The target was a YcfA-like protein from Marine Group I, possibly a single domain of it, and the binder was a 116-residue nanobody. The site spanned helices, strands and loops on the target.

Target sequence: MKIKDYPELSWKQIQQVLENKGYVEIQMNEKCYIHLQKDKKNVRIIKVEKVPRLFLQHIINETRIPIEAFVNAK

Starting nanobody: EVQLVESGGGQVETGGSLRLSCQASGSVSSVKIYAWFRQRPGKEREFVATISASSGYTTYGSSVKGRFTISRDNAKSTVYLQMNSLKPEDTAVYYCYALWRSSSSWGQGTQVTVSS

Backbone model:
């Protein structure tokens, strides 16, 4: 999977995909990112309107959520 | 855990250059992504540049592409941001950011001021 194949999503769009897969936001009193958790997996999403593709690639690698879920969220 | 310390900020005239440094310490071999973000006065923190720790692949924000270059020196555990052709709108606090697995760290920030 080449980096150019990854969509450019907002942090809220990424959050929605993770929540649809059972992730739950954990309040950490942080202004620059949100933290989501499912079982032993933890994900941090930087609060920006265009999340860099490298960050989305990292999230996919950590969660094993198929890229299609993120493409469909666009 | 990874600690980040930025340096190299300061005041420079329009058209000038600065190089920011971010020295990483701690579990640096685990870092997957390094990045620079900035917060301009009265604005939200915004993406500037990122580099993959494994592949060296780089990506830039549209407002800095062609003017800024992110790079790293693995031997010194240091990430750089070369900023050329600076403009007043580049005035901001610049933050180094490191991401590994499910955790991340920010530096304390370094001020860059570009005068007309």
């Amino acid at each position: 999977m080449k980096i150019k194949d990854y969509p450019e999503l907002s942090w809220k769009q990424i959050q929605q995909v993770l929540e649809n897969k059972g992730y739950v936001e954990i309040q950490m009193n942080e202004k620059c990112y949100i933290h989501l958790q499912k079982d032993k997996k933890n994900v941090r999403i930087i609060k920006v309107e265009k999340v860099p593709r490298l960050f989305l690639q990292h999230i996919i690698n950590e969660t094993r959520i198929p890229i299609e879920a993120f493409v469909n969220a666009k | 855990e990874v600690q980040l310390v930025e340096s190299g900020g300061g005041q420079v005239e329009t058209g000038g250059s600065l190089r920011l440094s971010c020295q990483a310490s701690g579990s640096v071999s685990s870092v997957k992504i390094y990045a620079w973000f900035r917060q301009r006065p009265g604005k939200e923190r915004e993406f500037v540049a990122t580099i993959s720790a494994s592949s060296g692949y780089t990506t830039y924000g549209s407002s800095v592409k062609g003017r800024f270059t992110i790079s790293r020196d693995n031997a010194k555990s240091t990430v750089y941001l070369q900023m050329n052709s600076l403009k007043p709108e580049d005035t901001a606090v610049y933050y180094c950011y490191a991401l590994w697995r499910s955790s991340s760290s920010w530096g304390q920030g370094t001020q860059v001021t570009v005068s007309s």

Both chains are numbered sequentially, without an antibody numbering scheme. All structures and binding effects here were computed, and however believable, none was measured. Each round modified the parent, meaning the best design up to that point.

At the start, binder I33 in CDR1 lay against target L54 and F55, while CDR2 touched target I3 and L54. CDR3 reached target R44, I46, F55 and H58, and framework side chains met target C32, I46 and P52.

Round 1 combined I33L in CDR1 with S103G in CDR3 and scored below the parent. Leucine kept target F55 but lost L54, while position 103 still only grazed target R44. Binder R101 also lost its backbone hydrogen bond to target H58. Either the altered side-chain shape or a looser CDR3 could have been responsible.

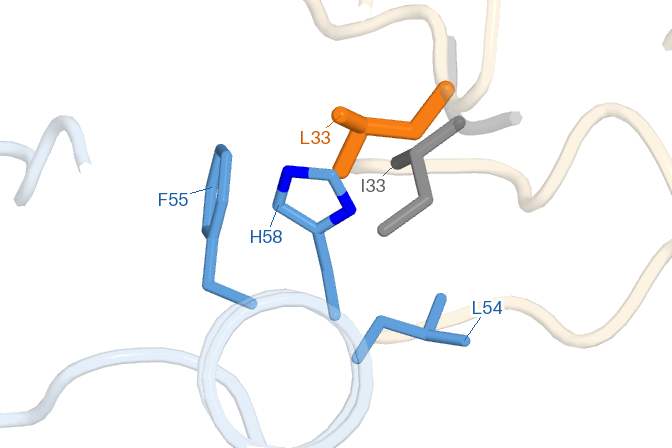
I33L beside target L54, F55 and H58, with the old side chain gray, the new one orange and target residues blue. Dashes in these pictures mark polar contacts in a single prediction; the text counts only contacts that most of the models share.

In round 2, R101A in CDR3 left predicted binding about the same. The hydrogen bond to target H58 came from the backbone and survived with alanine, so the arginine side chain appeared dispensable. The parent was retained.

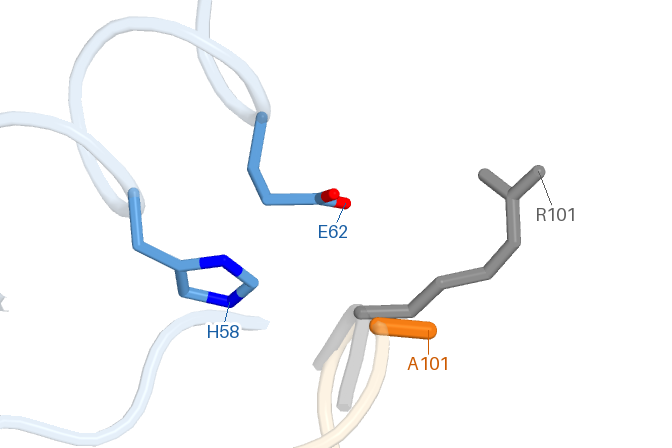
R101A with target H58 and E62.

Round 3, L99S in CDR3, was strongly disfavored by the calculation. Leucine had rested against target H58, whereas the serine variant had no reliable pose. A small, polar serine probably offered too little nonpolar surface to the histidine ring.

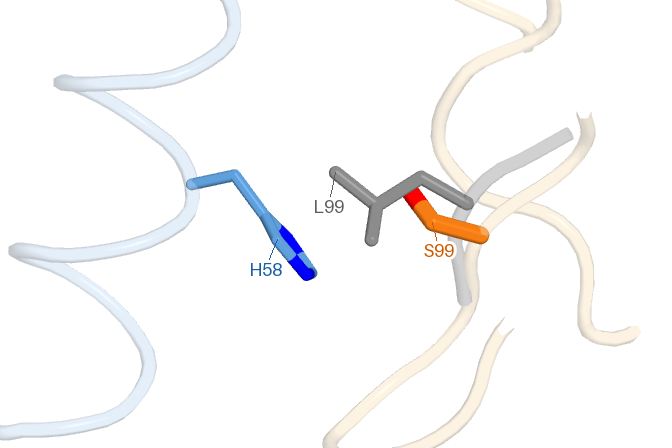
L99S with target H58.

The round 4 replacement, T50E in CDR2, was predicted to bind better. Threonine had scarcely reached target L54 and F55. Glutamate lay against target P52 and L54 and hydrogen-bonded to the backbone of R53 and L54, plausibly because a carboxylate suits exposed amides at the start of a helix. Binder S52 and Y57 lost contact with L54, but framework F37 gained target V48. This design became the parent.

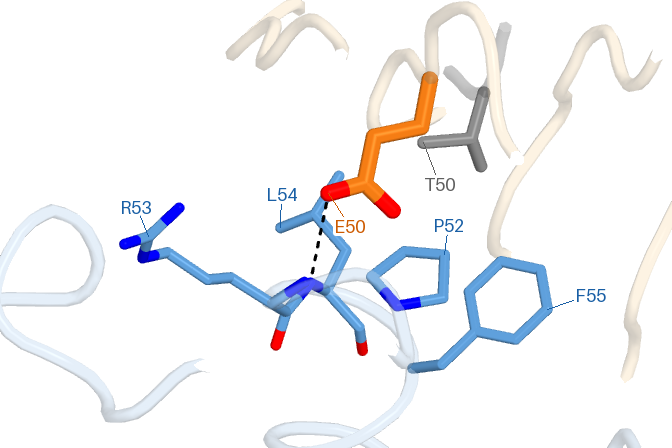
T50E with target P52, R53, L54 and F55.

Round 5 paired Y57D in CDR2 with Y97K in CDR3 and scored far below the parent. Binder Y57 had touched target I3, and Y97 had contacted target Y33, I46 and F55, with a hydrogen bond to Y33. No dependable pose emerged. Placing charges against both largely nonpolar patches may have been too costly, though the replacements were not separated.

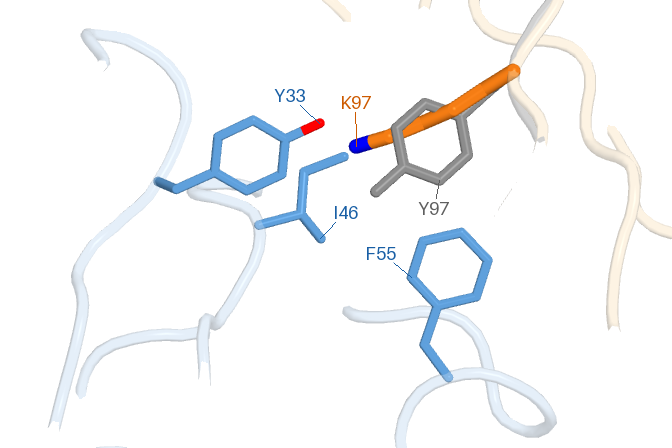
Y97K with target Y33, I46 and F55, the variant laid onto the parent's pose.

S103T in CDR3, tried in round 6, was expected to hurt binding. Serine and threonine both only brushed target R44, so the contacts did not explain the result.

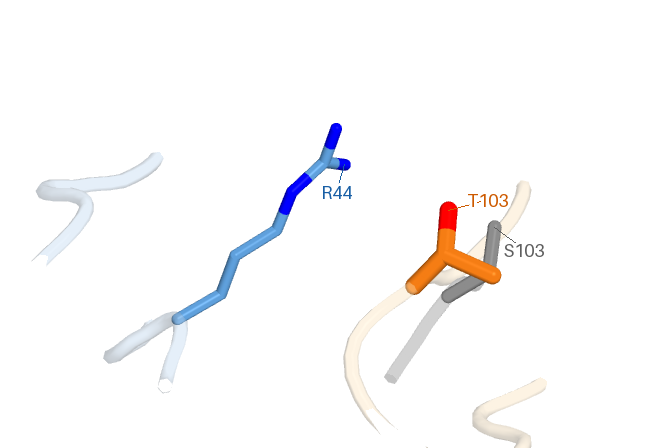
S103T with target R44.

Round 7 made Y97D and S103N in CDR3 and scored level with the parent, which was kept. Aspartate retained only faint contact with target Y33 and I46, and asparagine had no stable partner. The pose shifted, and binder I33, A35 and F37 left target F55. New framework interactions may have compensated: binder R45 and F47 formed backbone hydrogen bonds with target E49 and K50, and binder E46 formed a salt bridge with K50.

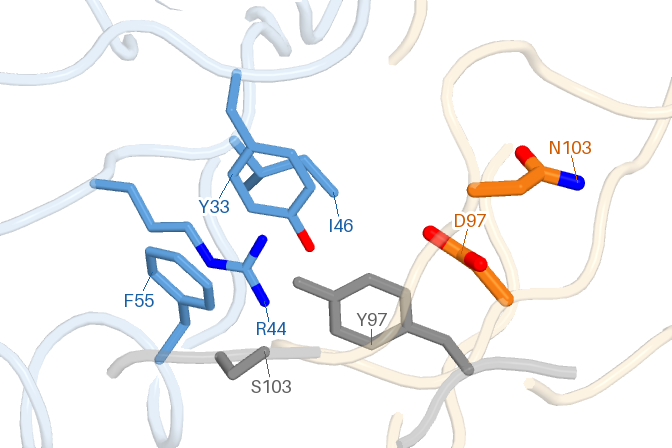
Y97D and S103N with target Y33, R44, I46 and F55.

In round 8, S52V in CDR2 was predicted to bind much worse. Serine had sat at the edge of target L54, but the variant adopted a different pose, with valine just reaching target R44. A branch so close to the backbone may have fitted the original arrangement poorly.

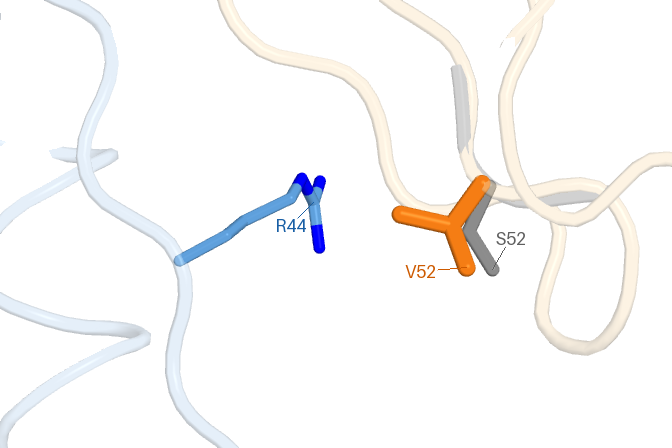
S52V with target R44, the parent laid onto the new pose.

Round 9, K32N in CDR1 with Y57F in CDR2, was disfavored by the calculation. The shorter asparagine gave up most of lysine's contact with target H58. Phenylalanine kept target I3 and added L54, which made the loss at H58 a plausible cause, although neither replacement was tested alone.

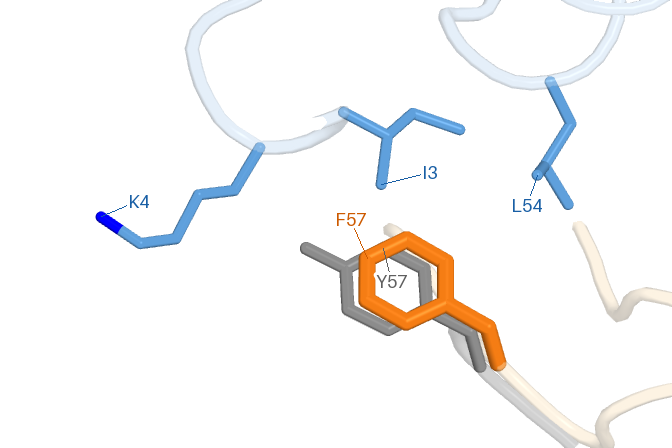
Y57F with target I3, K4 and L54.

Round 10 introduced Y97H and S104E in CDR3 and scored above the parent. Histidine kept the hydrogen bond to target Y33 and the contact with F55, while giving up I46. Serine had hydrogen-bonded to target Y33 and R44; glutamate lay against both and formed a salt bridge with the arginine. Framework W106 also gained target Y33, and binder R101 lost its bond to target H58. The pair was carried forward, with the credit shared.

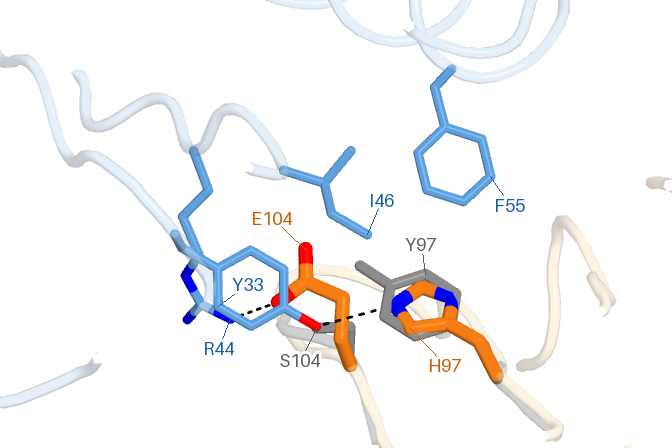
Y97H and S104E with target Y33, R44, I46 and F55.

The round 11 reversions, E50T and H97Y, were expected to hurt binding badly. Threonine lost the bonds to the target backbone at R53 and L54. Tyrosine regained target I46 but made no hydrogen bond to Y33, and the salt bridge from binder E104 to target R44 disappeared. Polar anchoring thus seemed to weaken on both sides of the site.

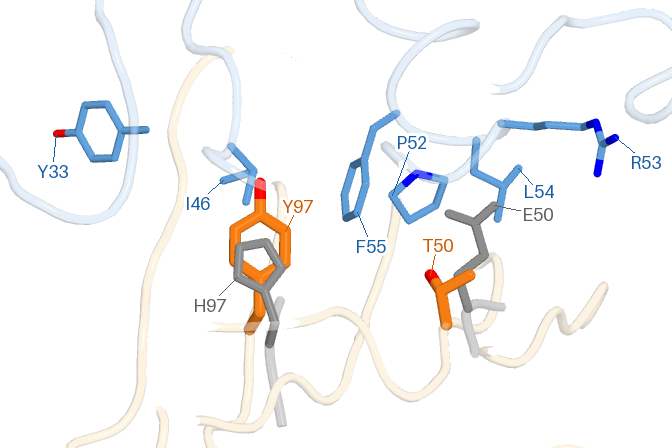
E50T and H97Y with target Y33, I46, P52, R53, L54 and F55.

Round 12, I33T in CDR1, scored far below the parent. Threonine held target L54 but lost F55, as did binder A35 and F37. Binder H97 lost its hydrogen bond to target Y33, and new contacts from binder E104 to Y33 and F55 did not make up the difference. Isoleucine's larger nonpolar surface probably helped seat the nanobody on this helix.

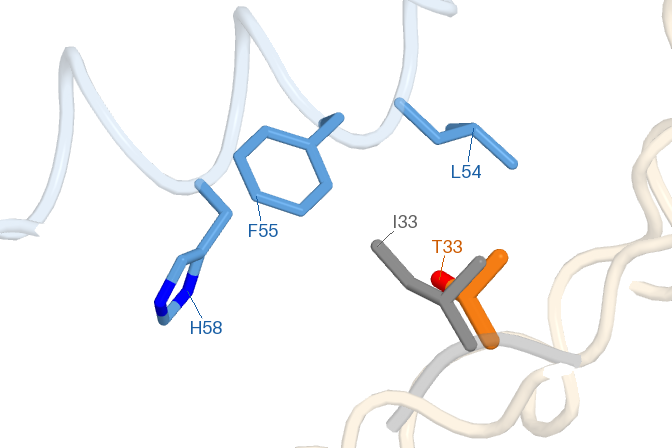
I33T with target L54, F55 and H58.

In round 13, E50T alone was predicted to bind about as well as the parent, so glutamate stayed. The bonds to the target backbone vanished, but threonine contacted target P52 and F55, and binder S52 and Y57 returned to L54. Glutamate's advantage therefore seemed to depend on context. The comparison also implicated H97Y in the round 11 drop, at least alongside T50.

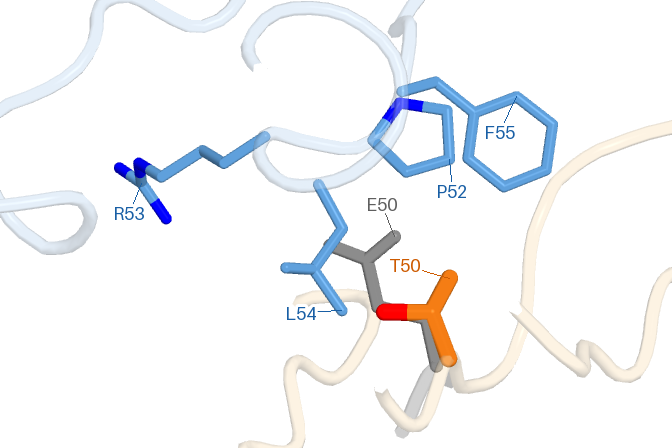
E50T with target P52, R53, L54 and F55.

Round 14 joined S52K in CDR2 with E104T in CDR3 and was favored by the calculation. Where serine had hardly touched target L54, lysine lay along it and hydrogen-bonded to target Q57, a good match for a long aliphatic chain with a polar tip. Threonine gave up the salt bridge to target R44 but stayed against Y33 and hydrogen-bonded to it. Binder A35 and F37 lost target F55. Both replacements entered the parent, their separate effects unknown.

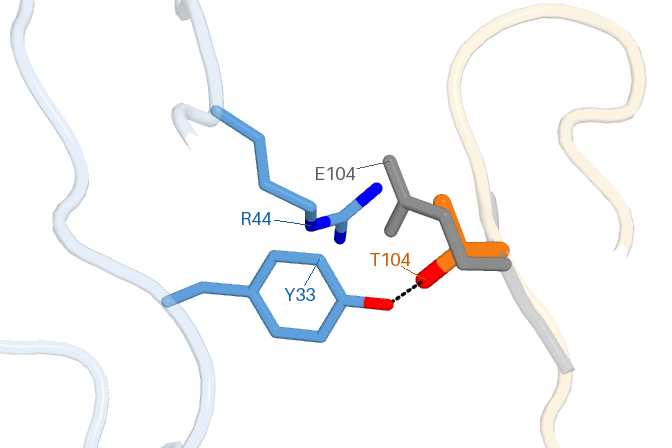
E104T with target Y33 and R44.

Round 15, I33R in CDR1 with L99H in CDR3, was predicted to bind far worse. The old side chains had touched target L54 and H58, respectively, and the variant could not be placed with confidence. Larger, more polar groups probably suited one or both positions poorly.

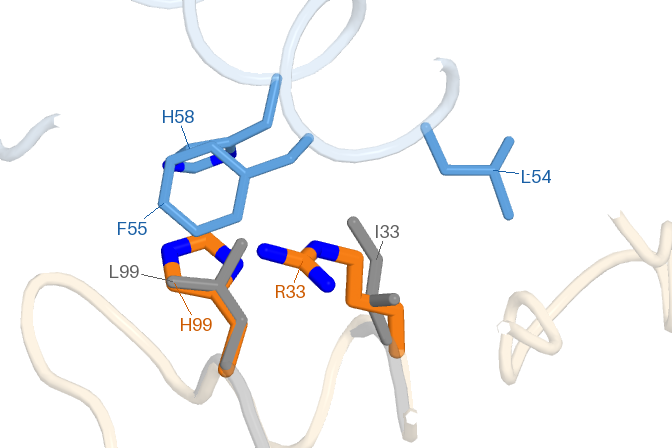
I33R and L99H with target L54, F55 and H58, the variant laid onto the parent's pose.

Y57Q in CDR2 and L99T in CDR3, made in round 16, scored about even with the parent and were not adopted. Glutamine still touched target I3, now joined by binder T59, and threonine still touched target H58. At target R44, a hydrogen bond from binder T104 took over from one made by the S102 backbone. Threonine's methyl group may have preserved packing that serine could not provide in round 3.

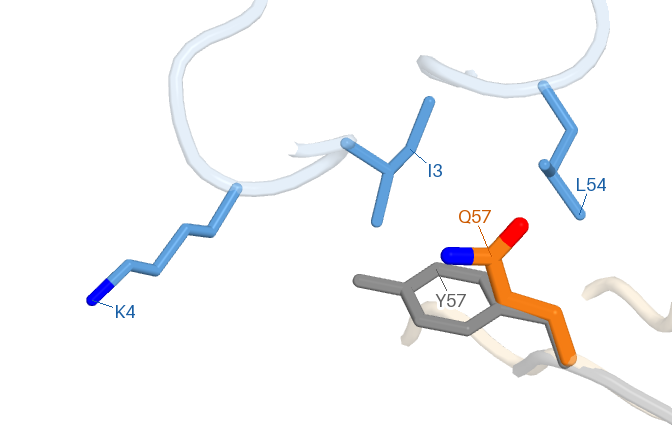
Y57Q with target I3, K4 and L54.

Round 17 combined E50I in CDR2 with L99W in CDR3 and was heavily disfavored by the calculation. Isoleucine contacted target P52 and F55 but could not reproduce glutamate's hydrogen bonds. Tryptophan spread across target R44, F55 and H58, while binder I33 lost target L54 and binder K52 lost its bond to target Q57. Since round 13 had tolerated losing glutamate, crowding by tryptophan was a plausible but unconfirmed cause.

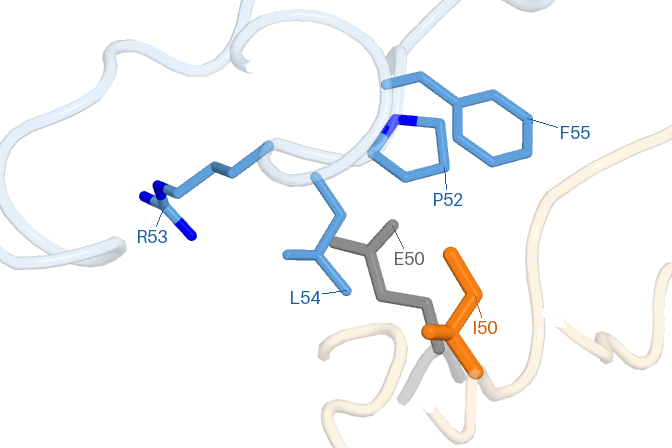
E50I with target P52, R53, L54 and F55.

The best design was the one from round 14, which differed from the start by T50E, S52K, Y97H and S104T. It was predicted to bind far better than the starting nanobody, with a confidently modelled interface.

Final nanobody: EVQLVESGGGQVETGGSLRLSCQASGSVSSVKIYAWFRQRPGKEREFVAEIKASSGYTTYGSSVKGRFTISRDNAKSTVYLQMNSLKPEDTAVYYCHALWRSSTSWGQGTQVTVSS

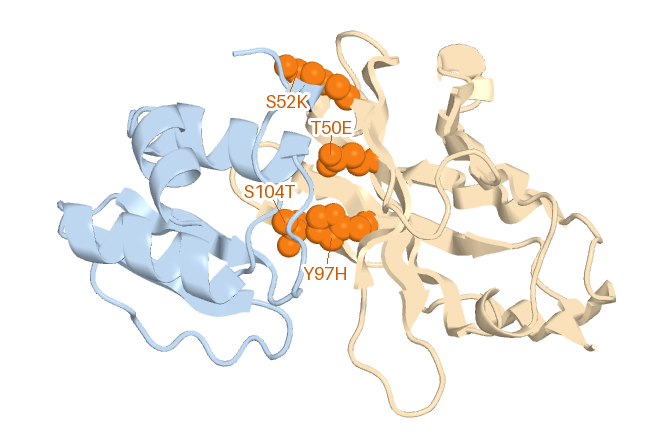
The whole final complex, with the target pale blue, the binder pale orange and side chains that differ from the start as orange spheres.

Overall, the predictions favored nonpolar packing edged by well-placed hydrogen bonds. Target L54 was best served by isoleucine at binder 33, and target H58 by a moderately sized side chain at binder 99, either leucine or, in one pairing, threonine. Framework F37, F47 and W106 covered target C32, Y33, I46, V48 and P52. The favored polar groups were glutamate at binder 50 for the target R53 and L54 backbone, though its benefit varied with context; lysine at binder 52 for target Q57; and histidine at 97 with threonine at 104 for target Y33. A salt bridge to target R44 appeared optional.

The calculations argued against threonine at binder 33 or 103, valine at 52 and serine at 99. Less directly, through paired replacements, they also warned against arginine at 33, large rings at 99, and charges introduced at 57 and 97 together.